The starting design was a 65-residue minibinder in which two helices did the work at the interface, set against an Imm1 family immunity protein from Actinomycetes. Immunity proteins of this kind generally protect bacteria from toxins.

Target sequence: MILRITYGDDRAFPATQAEISQAIADAIEYSSSENEPVSFVLIEAPAKFPAAYLRASVSADRACGALIWFASEHLLDKGGIYSSIWISENPEPPTVDPDVIADAYTGRRHDPASTIPIHRIVAAIEEYCMAGTGERPCCIEWVTGEPNGQRHDRPIIED

Starting binder sequence: MISDKEYENLAELLEEIEELIEIMIKEMKKNDDEDSPRKARSAMPLLIMKLSEFLWKVFRVERRQ

Predicted starting complex, target first:
Amino acid sequence: MILRITYGDDRAFPATQAEISQAIADAIEYSSSENEPVSFVLIEAPAKFPAAYLRASVSADRACGALIWFASEHLLDKGGIYSSIWISENPEPPTVDPDVIADAYTGRRHDPASTIPIHRIVAAIEEYCMAGTGERPCCIEWVTGEPNGQRHDRPIIED
Amino acid sequence: MISDKEYENLAELLEEIEELIEIMIKEMKKNDDEDSPRKARSAMPLLIMKLSEFLWKVFRVERRQ
Repeated sequence: MILRITYGDDRAFPATQAEISQAIADAIEYSSSENEPVSFVLIEAPAKFPAAYLRASVSADRACGALIWFASEHLLDKGGIYSSIWISENPEPPTVDPDVIADAYTGRRHDPASTIPIHRIVAAIEEYCMAGTGERPCCIEWVTGEPNGQRHDRPIIED
Repeated sequence: MISDKEYENLAELLEEIEELIEIMIKEMKKNDDEDSPRKARSAMPLLIMKLSEFLWKVFRVERRQ
């Protein structure tokens, strides 16, 4: 698979471990600085759309972040969770909302329980990028949800 | 004014969106597969995220002008 890392107007196609580590660091810096999600996409040639997609958002102080993962049906035979949206889970959620963006267009924020320490964010992204299989990182916990960051274990707030 | 890089990023994103829509339509046309509705819905989250990315990039270009 080909790894594409996108943040802002930049795209990177890192191939070596050093290139991948640097691109991850640059994407994290961008996300915290611009209050915008960044994406890590795995493309299986000759397919025209991603086999797997990992979206990351980092708090402005770079203390924490949140992840949204999903895979296309191209990974259905690899034993992953088919087309499900999974959001990072903090088993010990913060009491103060760290204000992590979930969807830049609507301005929706992640549930505080979806936010995890930055070292866990980095570890999960490195696992995903280095493995290159598109599987959901196993070094953190996850909950099912929606692409906008809504968790399925949370009520939908109307209005 | 939109840069060449910004234009290329938007164009590629539109191509990805178009391809996802075509895949969803193709899955919806499979009448003899009991799983076809679920497979078509499974592409919806990716389409939603790609549309959100596209709209956000358009807003960023406008804010720079």

Both the complexes and the effects of each edit on binding were computed, by scoring interfaces that a model had generated; nothing was measured. In the starting model, helix 1 of the binder was rich in acidic residues and lay along a mixed patch of the target. Its Glu12 and Glu16 formed salt bridges with target Arg11 and Arg4, Lys5 paired with target Asp10, and Leu20 and Ile23 packed on target Phe49. Helix 2 supplied most of the nonpolar contact: Leu46 and Met49 lay against target Tyr53 and Phe70, and Leu55, Trp56 and Phe59 met target Tyr105. Near the end of that helix, Arg60 formed a salt bridge with target Glu36. Each variant below was built on the template, meaning the best-ranked design up to that point.

The first variant carried E34S, P45I and F59Q, and it ranked better than the starting design, so it became the template. Residue 34, in the loop between the helices, had no steady target contact before or after. In helix 2, Pro45 had packed on target Ile85 and Pro147; Ile45 packed on Phe70 and Ile85. Phe59 had packed on target Tyr105, and Gln59 kept that contact while adding an H-bond to the Tyr105 backbone. The added polar contact may have helped, but the three edits were not separated.

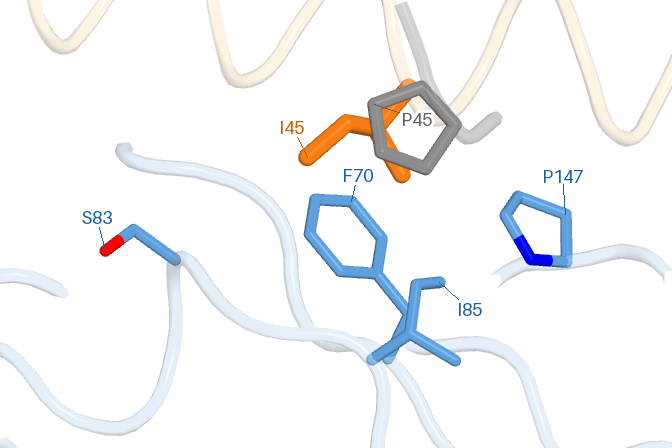
P45I, with the old side chain in gray, the new one in orange and target residues Phe70, Ser83, Ile85 and Pro147 in blue. These views use one predicted model apiece and draw its polar contacts as dashes; a bond that most other predictions lack is treated as absent in the text.

The edits E16W, E53S and R60K were combined next, and the variant was predicted to be strongly damaging; the template was kept. In the template, Glu16 formed a salt bridge with target Arg4, Glu53 H-bonded to target Tyr53, and Arg60 formed a salt bridge with target Glu36. The model did not settle on a reliable placement for the edited binder, so its new contacts cannot be read. One plausible factor is that tryptophan, being uncharged, cannot replace the salt bridge of Glu16.

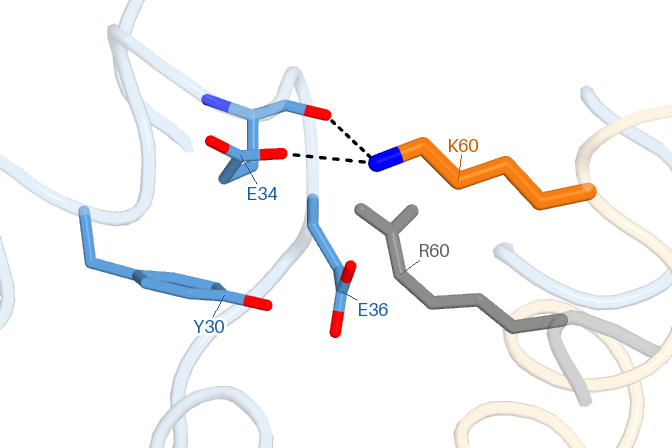
R60K, shown with target residues Tyr30, Glu34 and Glu36.

With E15R, R38T and Q59N, the variant ranked worse, and the template stayed as it was. Glu15 in helix 1 had only grazed target Lys48, and Arg15 had no steady contact. At the start of helix 2, Arg38 had packed on target Leu76, whereas Thr38 made only marginal contact with Leu76 and Ile81. Asn59 still packed on target Tyr105 but lost the H-bond to its backbone. Leu46 gained contact with target Pro50. The shorter side chains at 38 and 59 probably reached less of the target.

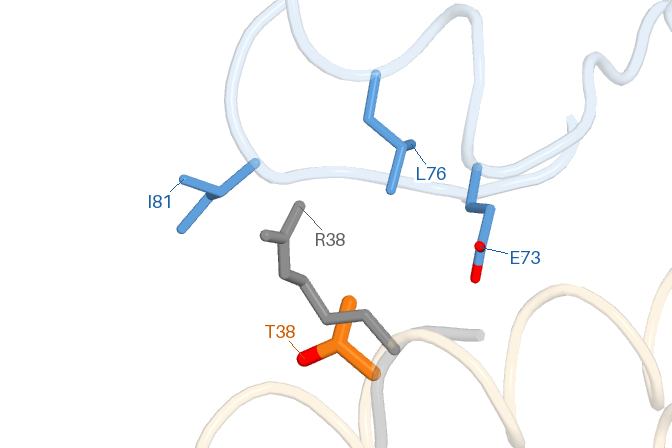
R38T, shown with target residues Glu73, Leu76 and Ile81.

Combining N9L with L46F was expected to reduce affinity, and the template was retained. Asn9 in helix 1 had H-bonded to the backbone of target Asp9 and packed on it; Leu9 kept only the packing. In helix 2, Leu46 had packed on target Phe70, while Phe46 spread over Pro50, Ala52, Tyr53, Phe70, Ala71 and Ser72. Elsewhere, Lys39 lost its contact with target Glu73 and Lys50 lost its contact with Tyr53. The likeliest cost was placing a nonpolar leucine beside a charged aspartate, since the contacts at 46 grew.

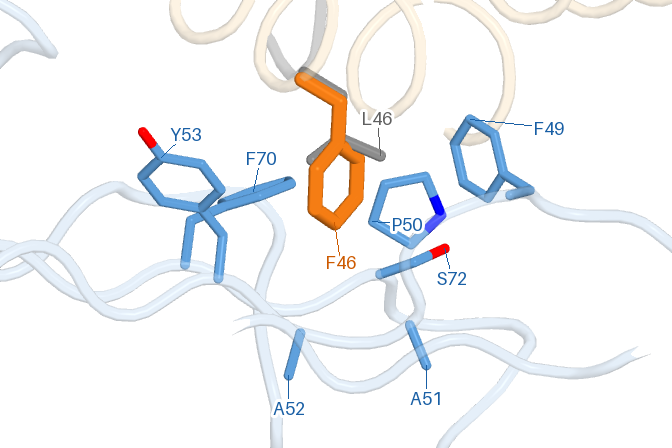
L46F, shown with target residues Phe49, Pro50, Ala51, Ala52, Tyr53, Phe70 and Ser72.

E15D and K57S together were predicted to be highly advantageous, and this variant became the template. Asp15 touched target Lys48 as marginally as Glu15 had. Lys57, in helix 2, had H-bonded to the backbone of target Gly8, and Ser57 had no steady contact. Leu46 gained packing on target Pro50, and Met49 gained packing on Arg55 along with a backbone H-bond to it. Against that, Asn9 lost its H-bond to the Asp9 backbone, Met49 its contact with Ile85, and Lys50 its contact with Tyr53. These mixed changes do not explain so large a gain.

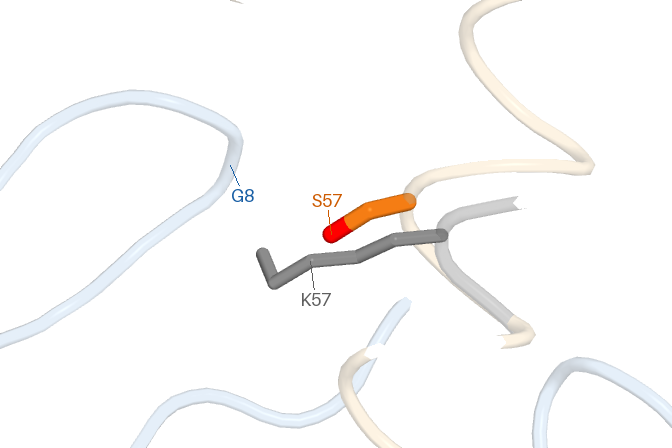
K57S, shown with target residue Gly8.

The variant with S42T, L46F and M49F ranked better and replaced the template. All three positions are in helix 2. Ser42 had H-bonded to the backbone of target Glu73; Thr42 packed on Phe70 and Ser72 instead. Leu46 had packed on Pro50 and Phe70, and Phe46 also covered Ala51, Ala52, Tyr53, Ala71 and Ser72. Phe49 kept Met49's contacts with Tyr53, Arg55, Phe70 and Pro147, as well as its backbone H-bond to Arg55, and added Ile68. Glu53 also gained an H-bond to target Ser39. The broader nonpolar contact probably contributed, though no single edit can be credited.

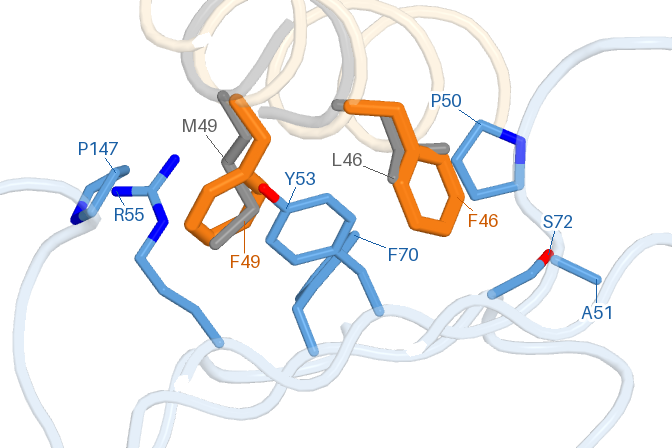
L46F and M49F, shown with target residues Pro50, Ala51, Tyr53, Arg55, Phe70, Ser72 and Pro147.

D15R and F49W were then tested together and ranked far worse, leaving the template unchanged. Arg15 made no steady contact, where Asp15 had grazed target Lys48. Trp49 preserved every contact listed for Phe49, including the backbone H-bond to Arg55. The losses were in helix 1: Glu12 no longer bridged to target Arg11, Glu16 no longer packed on Lys48, and Glu19 lost its H-bond to the Lys48 backbone. A positive charge at 15, near this basic part of the target, may have disturbed those contacts.

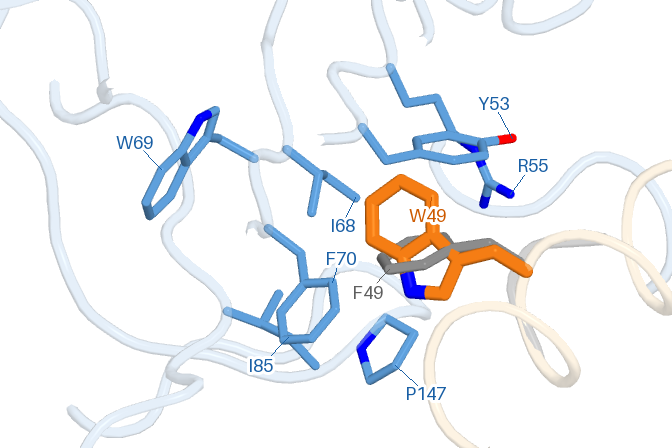
F49W in the variant with D15R, shown with target residues Tyr53, Arg55, Ile68, Trp69, Phe70, Ile85 and Pro147.

When E16D was paired with L51F, the result was expected to reduce affinity, and the template was kept. Glu16 had bridged to target Arg4 and Arg11 and packed on Lys48. Asp16 held both salt bridges but not the packing. Residue 51 had no steady target contact as either leucine or phenylalanine. Glu19 lost its contacts with target Lys48 and Phe49, while Leu20 gained Pro50. Aspartate's shorter side chain probably accounts for the lost packing at 16.

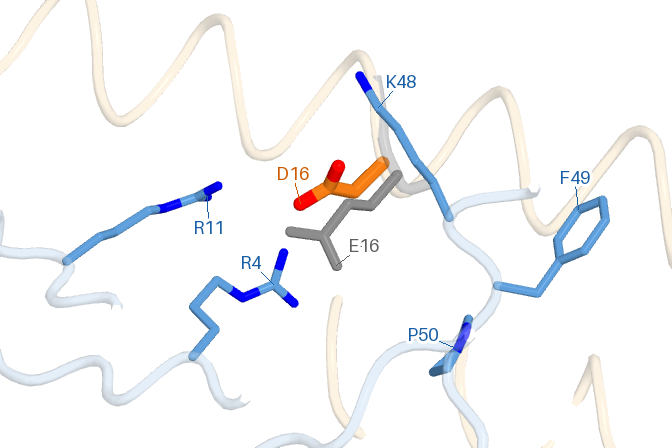
E16D in the variant with L51F, shown with target residues Arg4, Arg11, Lys48, Phe49 and Pro50.

E16D was next joined by N9L, and this variant ranked far worse than the unchanged template. Asn9 had H-bonded to target Asp9 and packed on it, and Leu9 again kept only the packing. Asp16 bridged to Arg11 but no longer to Arg4, and it lost Lys48 as well. Glu19 lost its H-bond to the Lys48 backbone and its packing on Phe49, and Glu53 no longer packed on Tyr53. Polar and charged contacts were thus lost at both edited positions, which is consistent with the larger penalty.

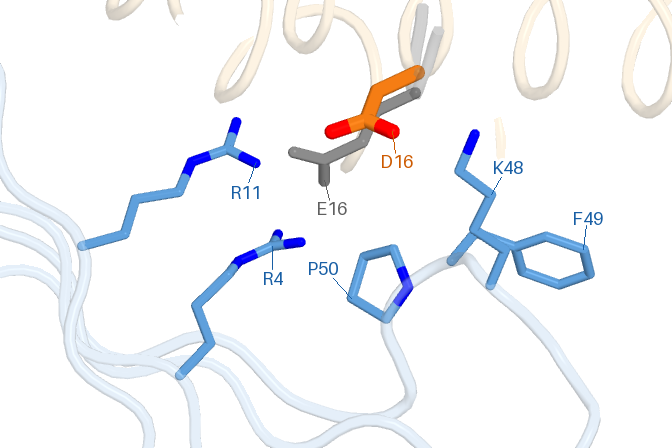
E16D in the variant with N9L, shown with target residues Arg4, Arg11, Lys48, Phe49 and Pro50.

The combination of L13G, E19K and E53R was predicted to be severely damaging, so the template did not change. Leu13 had only brushed target Arg11, and Gly13 had no steady contact. Glu19 had H-bonded to the Lys48 backbone and packed on Lys48 and Phe49; Lys19 lost all of this. Glu53 had H-bonded to target Ser39 and Tyr53, whereas Arg53 turned to the Gly8 backbone and a salt bridge with Glu36. Like charges at binder residue 19 and target Lys48 offer one likely reason.

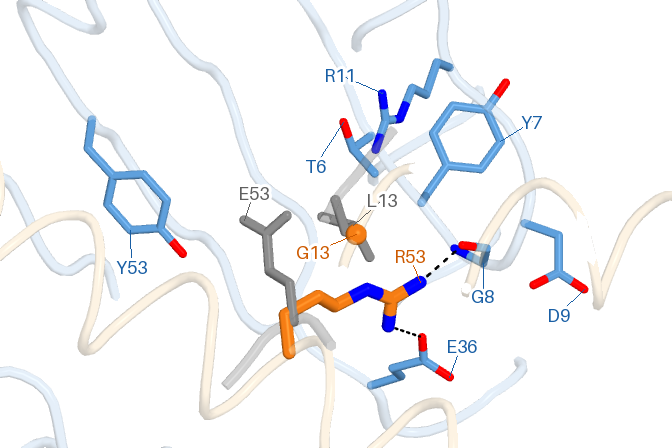
L13G and E53R, shown with target residues Thr6, Tyr7, Gly8, Asp9, Arg11, Glu36 and Tyr53.

R38E, E53D and W56G made up a variant that ranked far worse, and the template was carried on. Arg38 had formed a salt bridge with target Glu73 and packed on Gly80 and Tyr82; Glu38 sat close to Glu73 with the same charge. Asp53 kept the H-bond to Tyr53 and gained a salt bridge with Arg55, but lost Ser39. Trp56 had packed on Glu36, Pro37, Arg55, Ala104 and Tyr105 and H-bonded to Asp103, while Gly56 retained only faint contact with Ala104 and Tyr105. Losing the large aromatic side chain at 56 probably weighed heavily.

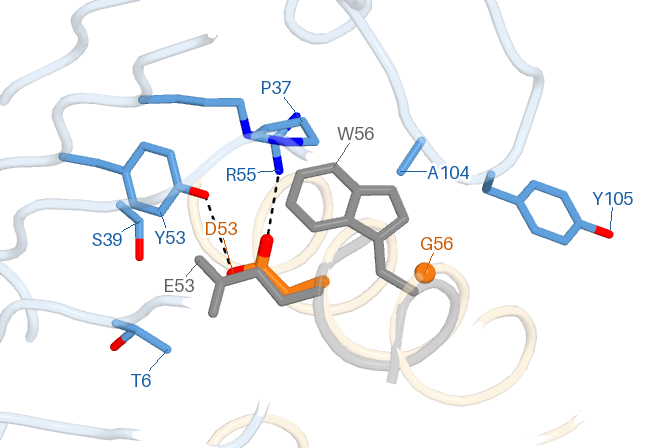
E53D and W56G, shown with target residues Thr6, Pro37, Ser39, Tyr53, Arg55, Ala104 and Tyr105.

A variant with E16D and L55M ranked worse, and the template remained in place. Asp16 kept its salt bridges with target Arg4 and Arg11 but again lost its packing on Lys48. Met55 packed on target Tyr105 just as Leu55 had. Glu19 lost its H-bond to the Lys48 backbone and its contact with Phe49, Arg38 lost Gly80, and Leu20 gained Pro50. The visible losses lay mostly around 16 and 19, which again fits the shorter reach of aspartate.

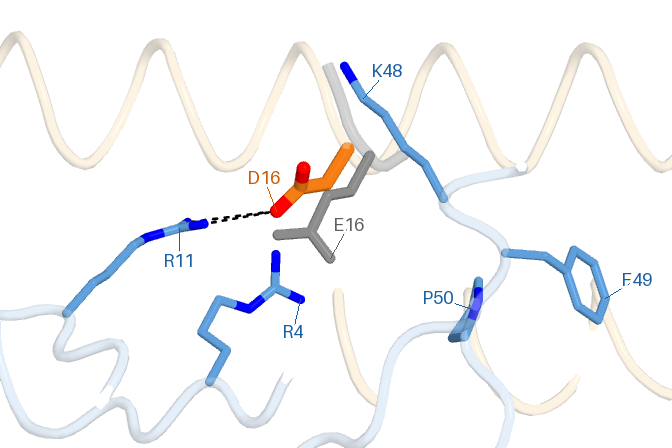
E16D in the variant with L55M, shown with target residues Arg4, Arg11, Lys48, Phe49 and Pro50.

L13E, E16I and F46K together were expected to reduce affinity sharply, and the template was not replaced. Glu13 gained a salt bridge with target Arg11, where Leu13 had made only slight contact. Ile16 packed on Phe49 but gave up the bridges to Arg4 and Arg11. Phe46 had covered a nonpolar stretch from Pro50 to Tyr53 and from Phe70 to Ser72; Lys46 kept only Phe70 and added an H-bond to the Pro50 backbone. Lys5 and Asn9 also lost their contacts with target Asp9 and Asp10. A charged lysine is a poor match for the largely nonpolar surface facing 46.

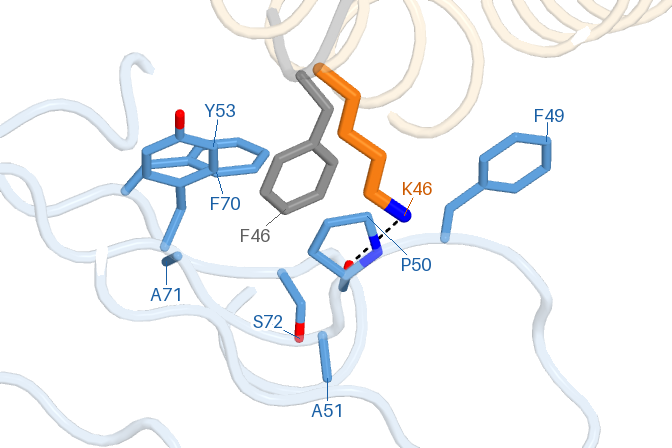
F46K, shown with target residues Phe49, Pro50, Ala51, Tyr53, Phe70, Ala71 and Ser72.

L20Y with R60H was predicted to be highly damaging, and the template was left as it was. Tyr20 kept the packing on target Phe49 and added Pro50. Arg60 had bridged to target Asp9 and Glu36 and H-bonded to the Gly8 backbone, while His60 made H-bonds to Tyr30 and Glu36 without a salt bridge. Glu16 and Glu19 also lost contacts with Lys48. Histidine is usually uncharged near neutral pH, so it would be expected to suit this acidic spot less well than arginine.

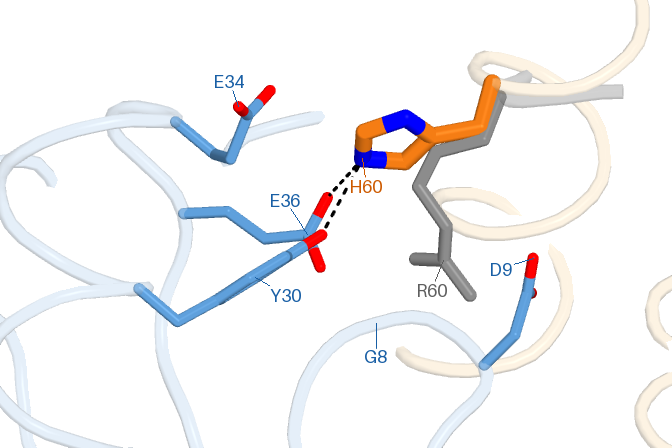
R60H, shown with target residues Gly8, Asp9, Tyr30, Glu34 and Glu36.

The pair F46I and F49Y ranked far worse, with no change to the template. Ile46 packed on target Phe49, Phe70 and Ile81, losing the broad contact Phe46 had with Pro50 through Tyr53. Tyr49 H-bonded to Arg55 and packed on Arg55, Asp103 and Pro147, but it lost Tyr53, Ile68 and Phe70. Arg38 also lost its salt bridge with Glu73. The likely cause is reduced nonpolar contact at both positions.

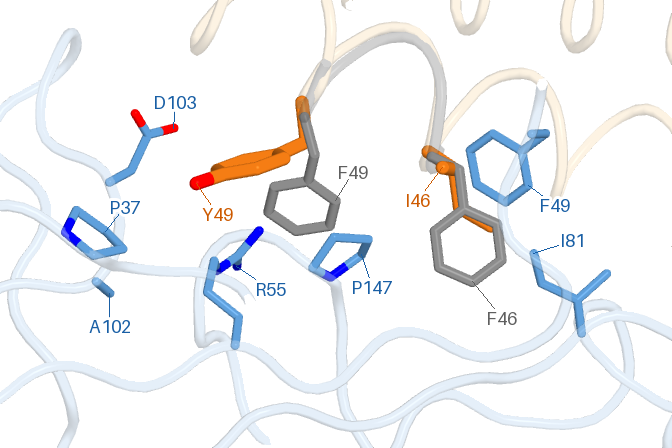
F46I and F49Y, with the old binder laid onto the new pose and target residues Pro37, Phe49, Arg55, Ile81, Ala102, Asp103 and Pro147 drawn.

A variant containing E6V, E12Y and F49W was expected to lower affinity greatly, and the template stood. Glu6 had sat near target Asp9, a like charge, and Val6 barely met it. Glu12 had formed a salt bridge with Arg11, whereas Tyr12 packed on Arg4 and Arg11 and H-bonded to Arg4. Trp49 again held the packing contacts of Phe49, but its backbone H-bond to Arg55 gave way to an H-bond to the Pro147 backbone. The lost charge pairing at 12 may have contributed; the contacts do not show why tryptophan at 49 would be costly.

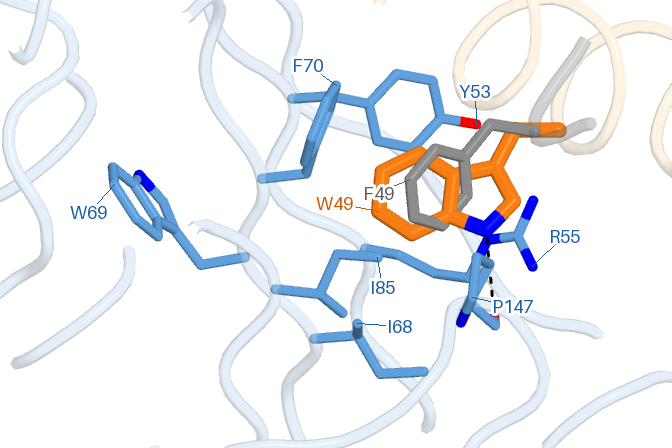
F49W in the variant with E6V and E12Y, shown with target residues Tyr53, Arg55, Ile68, Trp69, Phe70, Ile85 and Pro147.

K5I and F49Q were combined in a variant that ranked far worse than the template. Ile5 still packed on target Asp9 but lost the salt bridge with Asp10. Gln49 H-bonded to Tyr53 and Arg55 and packed on Tyr53 and Phe70, while giving up Ile68 and Pro147. Arg38 lost its contacts with Glu73 and Gly80. Polar glutamine probably suits this nonpolar pocket less well than phenylalanine.

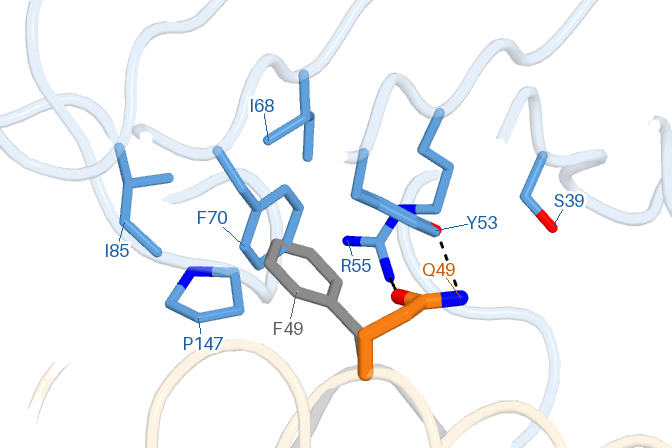
F49Q, shown with target residues Ser39, Tyr53, Arg55, Ile68, Phe70, Ile85 and Pro147.

The best design overall was therefore the one carrying E15D, E34S, S42T, P45I, L46F, M49F, K57S and F59Q, and it ranked far better than the starting design.

Final binder sequence: MISDKEYENLAELLDEIEELIEIMIKEMKKNDDSDSPRKARTAMIFLIFKLSEFLWSVQRVERRQ

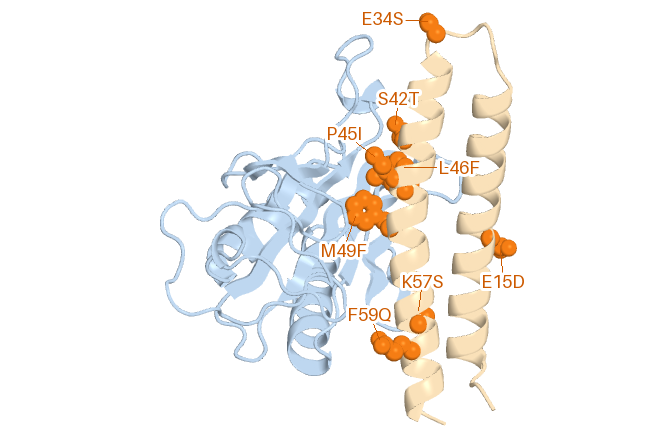
The whole final complex, with the target in pale blue, the binder in pale orange and the side chains that differ from the start as orange spheres.

The predictions favor a binder that meets this target with two different faces. On helix 2, positions 46 and 49 carry the nonpolar core over target Pro50, Tyr53, Ile68 and Phe70. Phenylalanine is favored at both, although L46F also appeared in a variant that ranked worse. Lysine or isoleucine at 46, and tryptophan, tyrosine or glutamine at 49, all came with large predicted losses, always alongside other edits. Trp56 is best kept as a large aromatic against Pro37, Ala104 and Tyr105.

Around that core, charge should complement the target. Glutamate is favored at 12, 16 and 19, near target Arg4, Arg11 and Lys48; aspartate at 16 ranked worse in every combination tried. An acidic residue also seems preferable to arginine at 15. Lys5, Arg38 and Arg60 suit the acidic residues Asp10, Glu73, and Asp9 with Glu36, respectively, while Asn9 offers a polar contact to Asp9 that leucine cannot. Glu53 is best left in place, since serine, arginine and aspartate there all belonged to variants that ranked far worse. Serine at 57 and glutamine at 59 were carried in with gains but never tested alone. What to avoid is clearer: like charges facing each other, polar side chains over the nonpolar core, and shortened side chains where reach matters.